Student: The target is a predicted NTP binding protein from Bordetella, containing a STAS domain.

Target sequence: MVRFHTLRLDGELNIYRAQDTRQQLLRTVAGLASQPEPQALDIDLSGVSEIDTSGVQLLLATMRYAQSQGMDTRLVRHSVAVVEAMTLLGLDGYLSNTPQGKAAVQTQAPRPSADF

Starting antibody Fv, with heavy (H:) and light (L:) chains each numbered sequentially: VH: QVQLVQSGAEVKKPGASVKVSCKASGYDFGSYLIHWVRQAPGQGLEWMGWIKPNSGKTNYAQKVQGRVTMTADTSTSTAYMDLRSLRSDDTAVYYCARNEVLKGLAVWGQGTTVTVSS VL: DIVMTQTPLSLSVTPGQPASISCKSSQSLLLSPDLHLLYWYLQKPGQPPQLLIYEHSKRASGVPDRFSGSGSGTDFTLKISRVEAEDVGIYYCMQDYEIPTTFGQGTKVEIK

Backbone model:
Amino acid sequence: MVRFHTLRLDGELNIYRAQDTRQQLLRTVAGLASQPEPQALDIDLSGVSEIDTSGVQLLLATMRYAQSQGMDTRLVRHSVAVVEAMTLLGLDGYLSNTPQGKAAVQTQAPRPSADF
Amino acid sequence: QVQLVQSGAEVKKPGASVKVSCKASGYDFGSYLIHWVRQAPGQGLEWMGWIKPNSGKTNYAQKVQGRVTMTADTSTSTAYMDLRSLRSDDTAVYYCARNEVLKGLAVWGQGTTVTVSS
Amino acid sequence: DIVMTQTPLSLSVTPGQPASISCKSSQSLLLSPDLHLLYWYLQKPGQPPQLLIYEHSKRASGVPDRFSGSGSGTDFTLKISRVEAEDVGIYYCMQDYEIPTTFGQGTKVEIK
Repeated sequence: MVRFHTLRLDGELNIYRAQDTRQQLLRTVAGLASQPEPQALDIDLSGVSEIDTSGVQLLLATMRYAQSQGMDTRLVRHSVAVVEAMTLLGLDGYLSNTPQGKAAVQTQAPRPSADF
Repeated sequence: QVQLVQSGAEVKKPGASVKVSCKASGYDFGSYLIHWVRQAPGQGLEWMGWIKPNSGKTNYAQKVQGRVTMTADTSTSTAYMDLRSLRSDDTAVYYCARNEVLKGLAVWGQGTTVTVSS
Repeated sequence: DIVMTQTPLSLSVTPGQPASISCKSSQSLLLSPDLHLLYWYLQKPGQPPQLLIYEHSKRASGVPDRFSGSGSGTDFTLKISRVEAEDVGIYYCMQDYEIPTTFGQGTKVEIK
């Protein structure tokens, strides 16, 4: 059984918060990667009120790195701000859990787990 | 103290298989990825893949996909790399290495020389 | 796949002199501000690789402070402030940013 750990991000994901957000994500990935049970990480974005390009880049880089460490990740519960930013950047494939992103999933780069 | 000790050298004919072992000690074997990296004579390092021992999850380099199987036995803290349908260009030293998040491949086995010749 | 390109591929150094090795990646290795998933290894003759630098600039335990790593984005440098006889070997950069893990071609460092 794959166990999902949820990490909720709140507030602004931008260049001004990048160090704090990075530390939170990296500690979570490191802690889960060392667990004896198979782990997956849900990054809950429901509390994200604002996100810029650096915030999106940090999320995507973290997902790629987690995969290199043997961990599945997915973005869940996207806020309106996140949906708008990802759509503007052509990253609709990462929006699998929202009605607006469903149609674009098949044409995107390397995809998250089937749960997206 | 973390250690990885590999099985001894192998001489094989083309078409045969080889299974290299990597015995770990000094840490929780099941929780850390074991990477396999090989080095042909006079050449650089080539990544072959990794295994997470507690789940059996693997990821293989495309060049060896279909010919390699990586396994782990958590009861003996031993990882294995089985390479089939050997060719002369599979002649190399094969290394196992323990991955640590952010630190990368910090602990390496001593290497296992595999020679494939007719 | 992320291509890692090292220059030079070979380096002859007078003992006590500095050495500098460049590693360029085909795409950014930036995970977050001040953190690049770029690693340096030294393989001494007849030995497995050993970790020198992780997170592009952090020295592994037991590595002398004459070794330093720097860089950002796609351009990284390993410097040895004073090369000693024990530093002879092949230096590799590695990225752990995404699958597959890839290495540079190696830089052979010799004493002349």

Tutor: All structures and effects here come from comparing computed predictions, not from measurements.

Student: Rate P to V at position L:33 together with L to W at position L:37: helps, hurts, or neutral?

Tutor: The pair is predicted to hurt. In the parent, our running best, L:P33 rests against target A18 and L:L37 against target Y65. The variant has no reliable placement on the target, and neither mutation can be blamed alone.

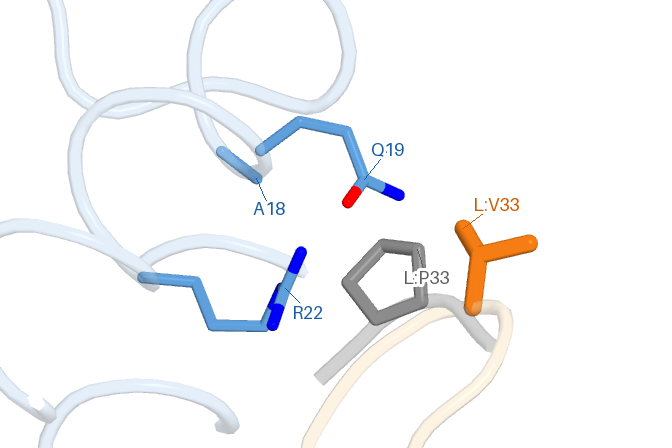
P to V at position L:33 near target A18, Q19 and R22, with the old side chain gray, the new one orange and target residues blue. Each close-up shows one of several predicted models, with close polar atoms joined by dashes; a bond that most other predictions lack is treated as absent in the text.

Student: How does L to M at position L:30 fare against the parent?

Tutor: It fares better in the prediction and becomes the parent. Leucine only grazes target A61, while methionine grazes target Q57 too. Elsewhere, L:D34 gains a salt bridge to target R22, and L:L31 loses its packing on target Y65. The benefit may be indirect, with flexible methionine letting the loop settle differently.

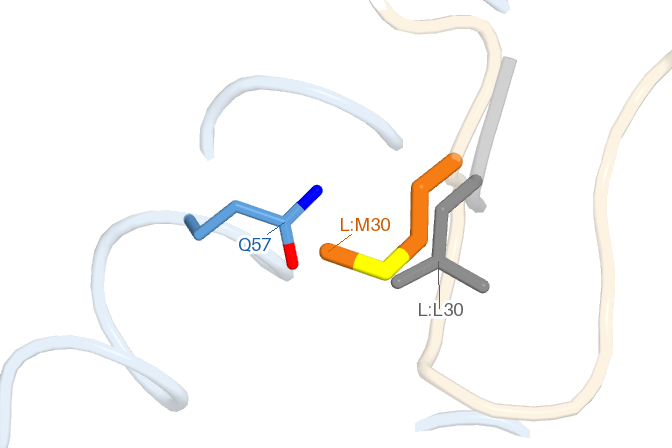
L to M at position L:30, beside target Q57.

Student: Does N to H at position H:99, with D to L at position L:96, improve or worsen predicted binding?

Tutor: It worsens it greatly. In the parent, H:N99 hydrogen-bonds to target Q69, and the backbone of L:D96 to target S68. No dependable complex emerges for the variant. This polar patch may tolerate extra bulk poorly, though the two effects are not separated.

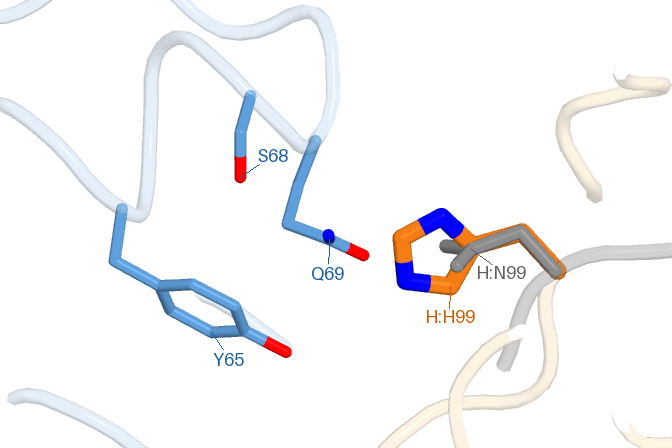
N to H at position H:99, overlaid on the parent's pose near target Y65, S68 and Q69.

Student: How would you rate I to L at position L:99?

Tutor: It is predicted to help and is carried forward. Both side chains lie against target Q67 and S68, but L:D96 now also packs against target Y65. Moving the branch point away from the backbone may let this loop sit more snugly.

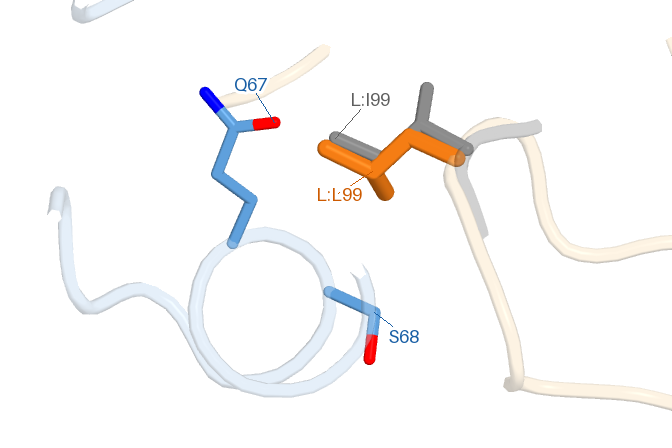
I to L at position L:99, with target Q67 and S68.

Student: Briefly, how does L to E at position H:102 fare, combined with L to T at position L:99?

Tutor: Far worse, by prediction. H:L102 packs against target L26 and Y65, with a backbone hydrogen bond to the latter, while L:L99 covers target Q67 and S68. The variant cannot be placed with confidence. A charge in a hydrophobic patch and a smaller polar side chain could each be costly.

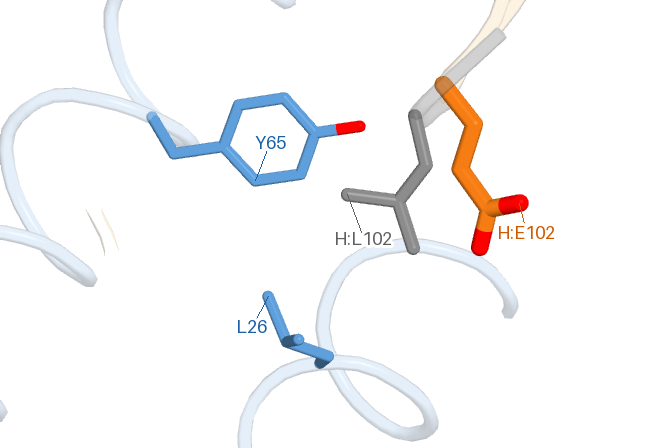
L to E at position H:102, with target L26 and Y65.

Student: Can you tell me whether L to E at position L:35 improves or worsens binding?

Tutor: It worsens predicted binding. Glutamate keeps leucine's packing against target R22 and adds a salt bridge to it. However, L:L31 loses contact with target T62, and L:D96 and L:Y97 lose contacts with target Y65. Those losses apparently outweigh the charge pair.

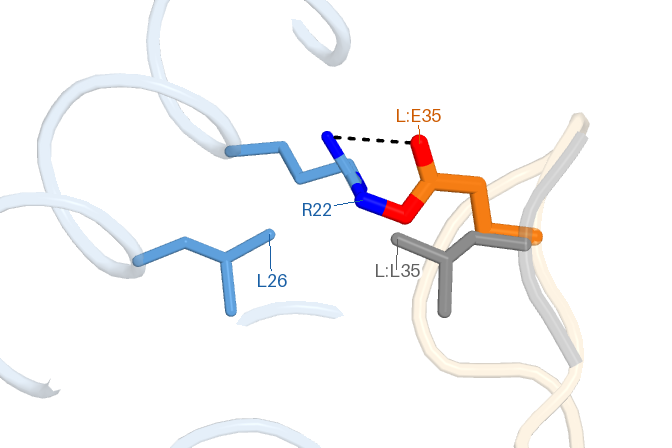
L to E at position L:35, near target R22 and L26.

Student: Rate M to F at position L:30: helps, hurts, or neutral?

Tutor: It hurts badly in the prediction. Methionine brushes target A61, whereas phenylalanine makes no consistent contact. H:K57, H:L102 and L:L31 lose contacts with target G70, L26 and T62, respectively. Perhaps the rigid ring distorts a loop that accommodates methionine.

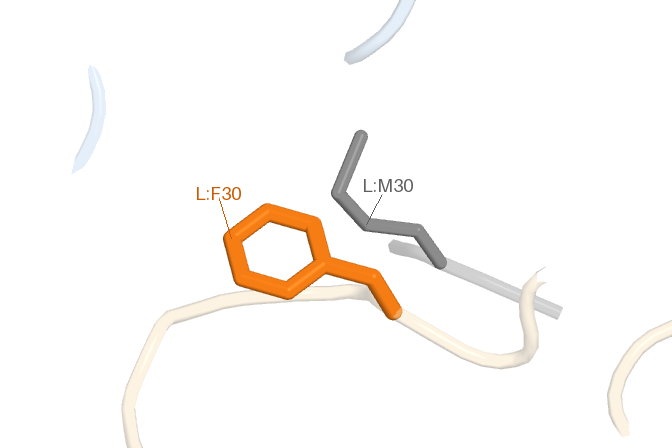
M to F at position L:30, with no target residue close enough to draw.

Student: How does Y to Q at position L:97 compare with the parent?

Tutor: They fare about equally in the prediction, so the parent stays. Tyrosine packs against target A61 and R64; glutamine instead hydrogen-bonds to the backbone of that alanine. Both keep a backbone-to-backbone bond with target Y65, although H:K52 loses its bond to target A33. The ring seems replaceable.

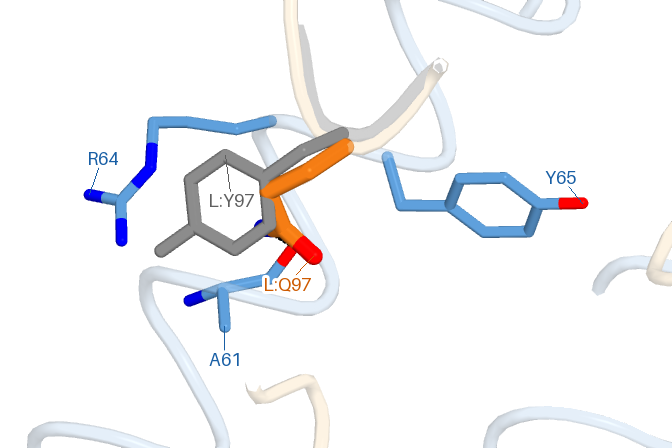
Y to Q at position L:97, with target A61, R64 and Y65.

Student: Does S to R at position H:55, plus K to I at position H:57, improve or worsen binding?

Tutor: It sharply worsens predicted binding. H:S55 only skims target P36, while H:K57 bonds to the backbone of target G70 and pairs with target D72. Arginine takes over that salt bridge and touches target V2 and P38, but isoleucine finds no lasting partner. Light-chain contacts with target T62 and Y65 also disappear, suggesting a shifted fit.

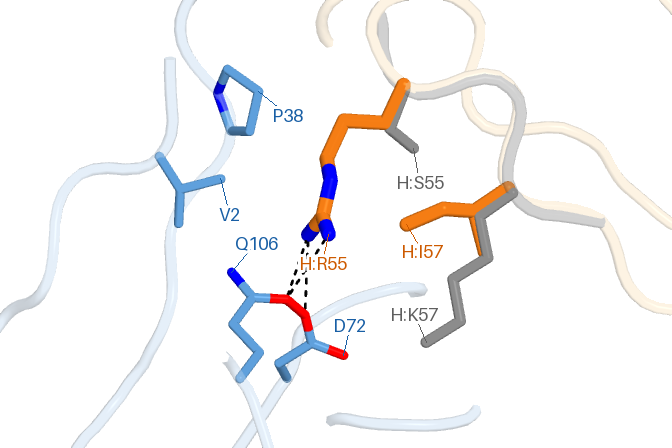
S to R at position H:55 and K to I at position H:57, with the parent overlaid on the new pose near target V2, P38, D72 and Q106.

Student: What is your rating for S to N at position H:31?

Tutor: It is predicted to hurt a great deal. Both residues pack against target S34 and hydrogen-bond to its backbone. L:Y97 loses its backbone bond to target Y65, but the local contacts do not explain so large a drop.

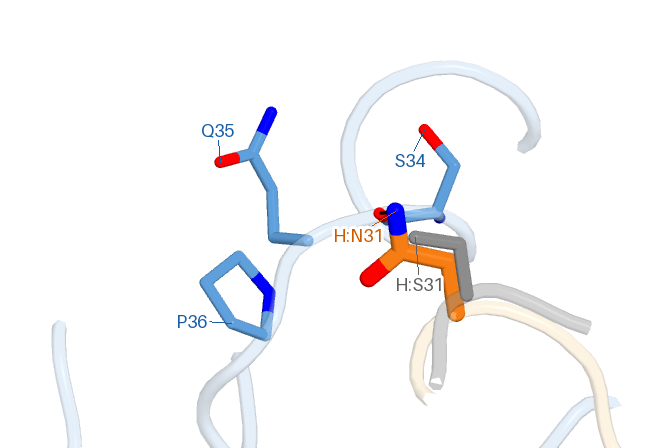
S to N at position H:31, beside target S34, Q35 and P36.

Student: How does S to R at position H:31 fare alongside D to I at position L:96?

Tutor: Much worse, as computed. The parent's serine bonds to target S34, and its aspartate engages target Y65, S68 and Q69. The variant's placement is too uncertain to read contacts from, and this step cannot divide the blame.

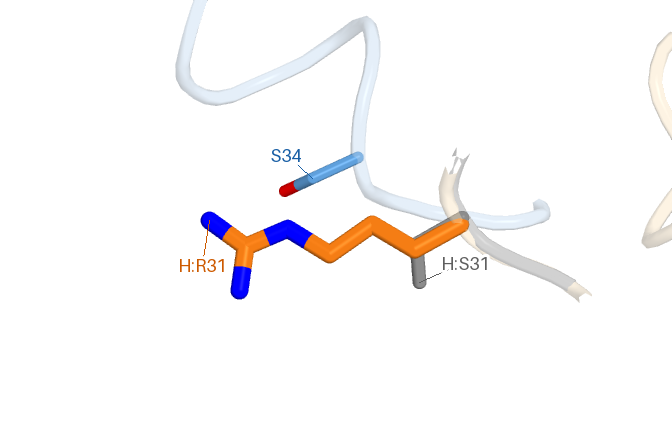
S to R at position H:31, overlaid on the parent's pose beside target S34.

Student: Does S to D at position H:31 improve or worsen binding?

Tutor: It worsens modelled binding severely. Aspartate still touches target S34 but loses the hydrogen bond, and the bond from L:Y97 to target Y65 goes too. Since asparagine keeps the local bond and also fares poorly, serine's small size may be what matters.

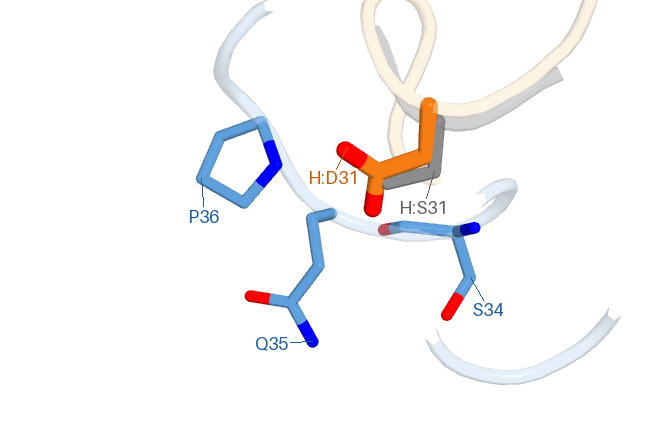
S to D at position H:31, beside target S34, Q35 and P36.

Student: Rate D to M at position L:96: helps, hurts, or neutral?

Tutor: It hurts greatly in the prediction. Aspartate packs against target Y65 and hydrogen-bonds to target Q69 and, through its backbone, target S68. Methionine yields no trustworthy pose, echoing the pairs containing leucine or isoleucine here. A short polar side chain seems important.

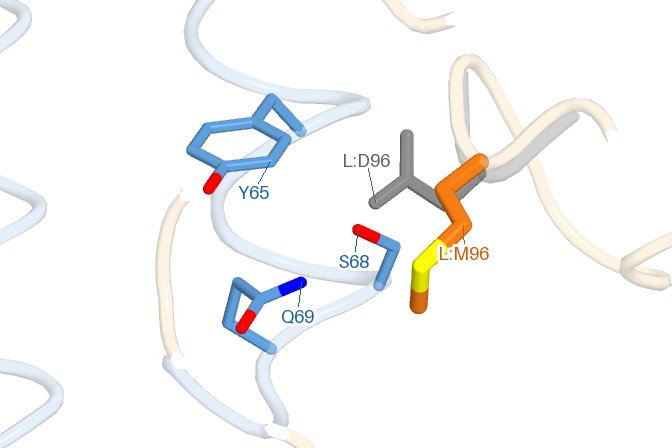
D to M at position L:96, with target Y65, S68 and Q69.

Student: How does L to M at position L:31, with L to F at position L:35, fare?

Tutor: It is predicted to fare better, and both mutations join the parent. Methionine retains leucine's contacts with target L26, A61 and T62. Phenylalanine keeps the packing on target R22 and also reaches target L26. L:S32 and L:P33 gain contacts with target A18 and I15, respectively. Broader nonpolar packing is a plausible reason, though neither mutation earns the credit alone.

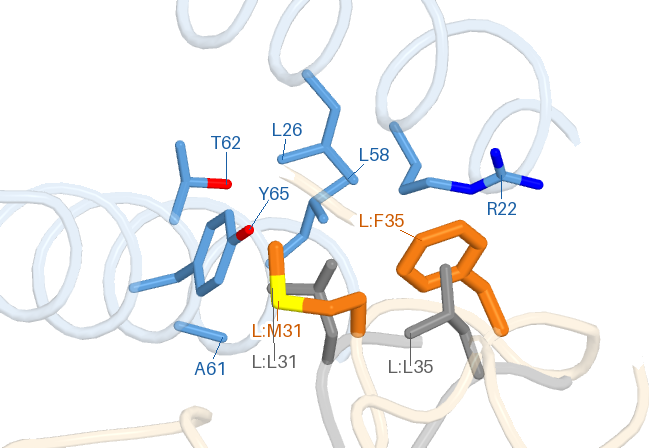
L to M at position L:31 and L to F at position L:35, among target R22, L26, L58, A61, T62 and Y65.

Student: Can you tell me whether F to I at position L:35 improves or worsens binding?

Tutor: It worsens expected binding by a wide margin. Isoleucine scarcely reaches target R22 and L26, where the ring packs. L:M31 gains target Y65, but L:D96 loses it, and the contacts with target A18 and I15 vanish. Reach and shape seem to matter beyond hydrophobicity.

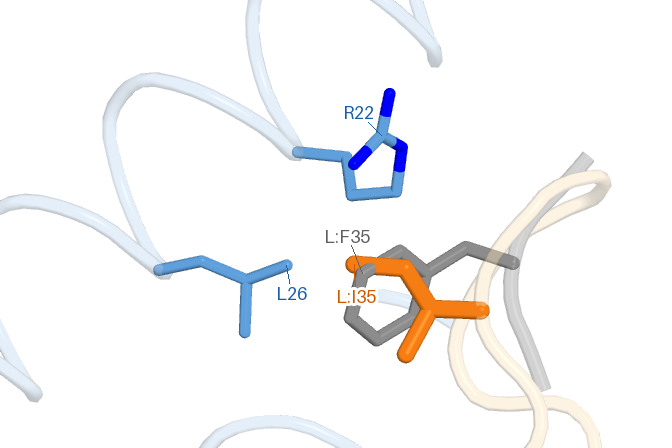
F to I at position L:35, with target R22 and L26.

Student: How do you rate L to P at position L:37?

Tutor: It is predicted to hurt severely. Both residues touch target Y65. L:M31 gains that tyrosine too, and L:D34 bonds to target Q19, but packing on target A18 and I15 is lost. Proline's constrained backbone may reshape the loop.

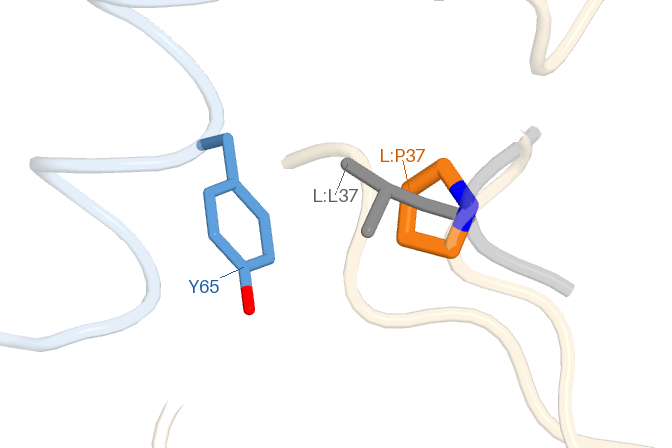
L to P at position L:37, beside target Y65.

Student: Which design ranks highest overall?

Tutor: The one carrying L:M30, L:M31, L:F35 and L:L99. It is predicted to be far better than the start, with a confidently modelled interface.

Its sequence: VH: QVQLVQSGAEVKKPGASVKVSCKASGYDFGSYLIHWVRQAPGQGLEWMGWIKPNSGKTNYAQKVQGRVTMTADTSTSTAYMDLRSLRSDDTAVYYCARNEVLKGLAVWGQGTTVTVSS VL: DIVMTQTPLSLSVTPGQPASISCKSSQSLMMSPDFHLLYWYLQKPGQPPQLLIYEHSKRASGVPDRFSGSGSGTDFTLKISRVEAEDVGIYYCMQDYELPTTFGQGTKVEIK

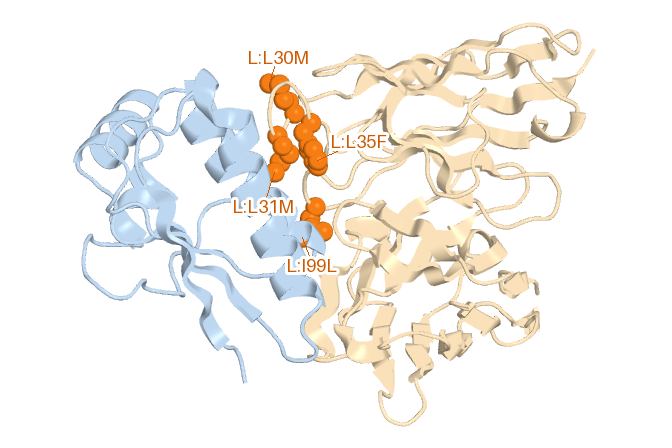
The final complex, with the target pale blue, the binder pale orange and side chains that differ from the start as orange spheres.

Student: What does this target want from a binder?

Tutor: The predictions favor nonpolar packing across its helices: L:M31 and H:L102 around target L26, T62 and Y65, aromatic L:F35 over target R22 and L26, and L:L99 on target Q67 and S68, with flexible L:M30 in a supporting role. They favor short polar residues at target Q69, namely L:D96 and, less certainly, H:N99. Along the edges they favor small H:S31 at target S34, and retain salt bridges from H:K57 to target D72 and from L:D34 to target R22.

They disfavor larger residues at H:31, hydrophobic ones at L:96, phenylalanine at L:30, proline at L:37, and glutamate or isoleucine at L:35. A new salt bridge is no predicted gain here when the surrounding contacts slip.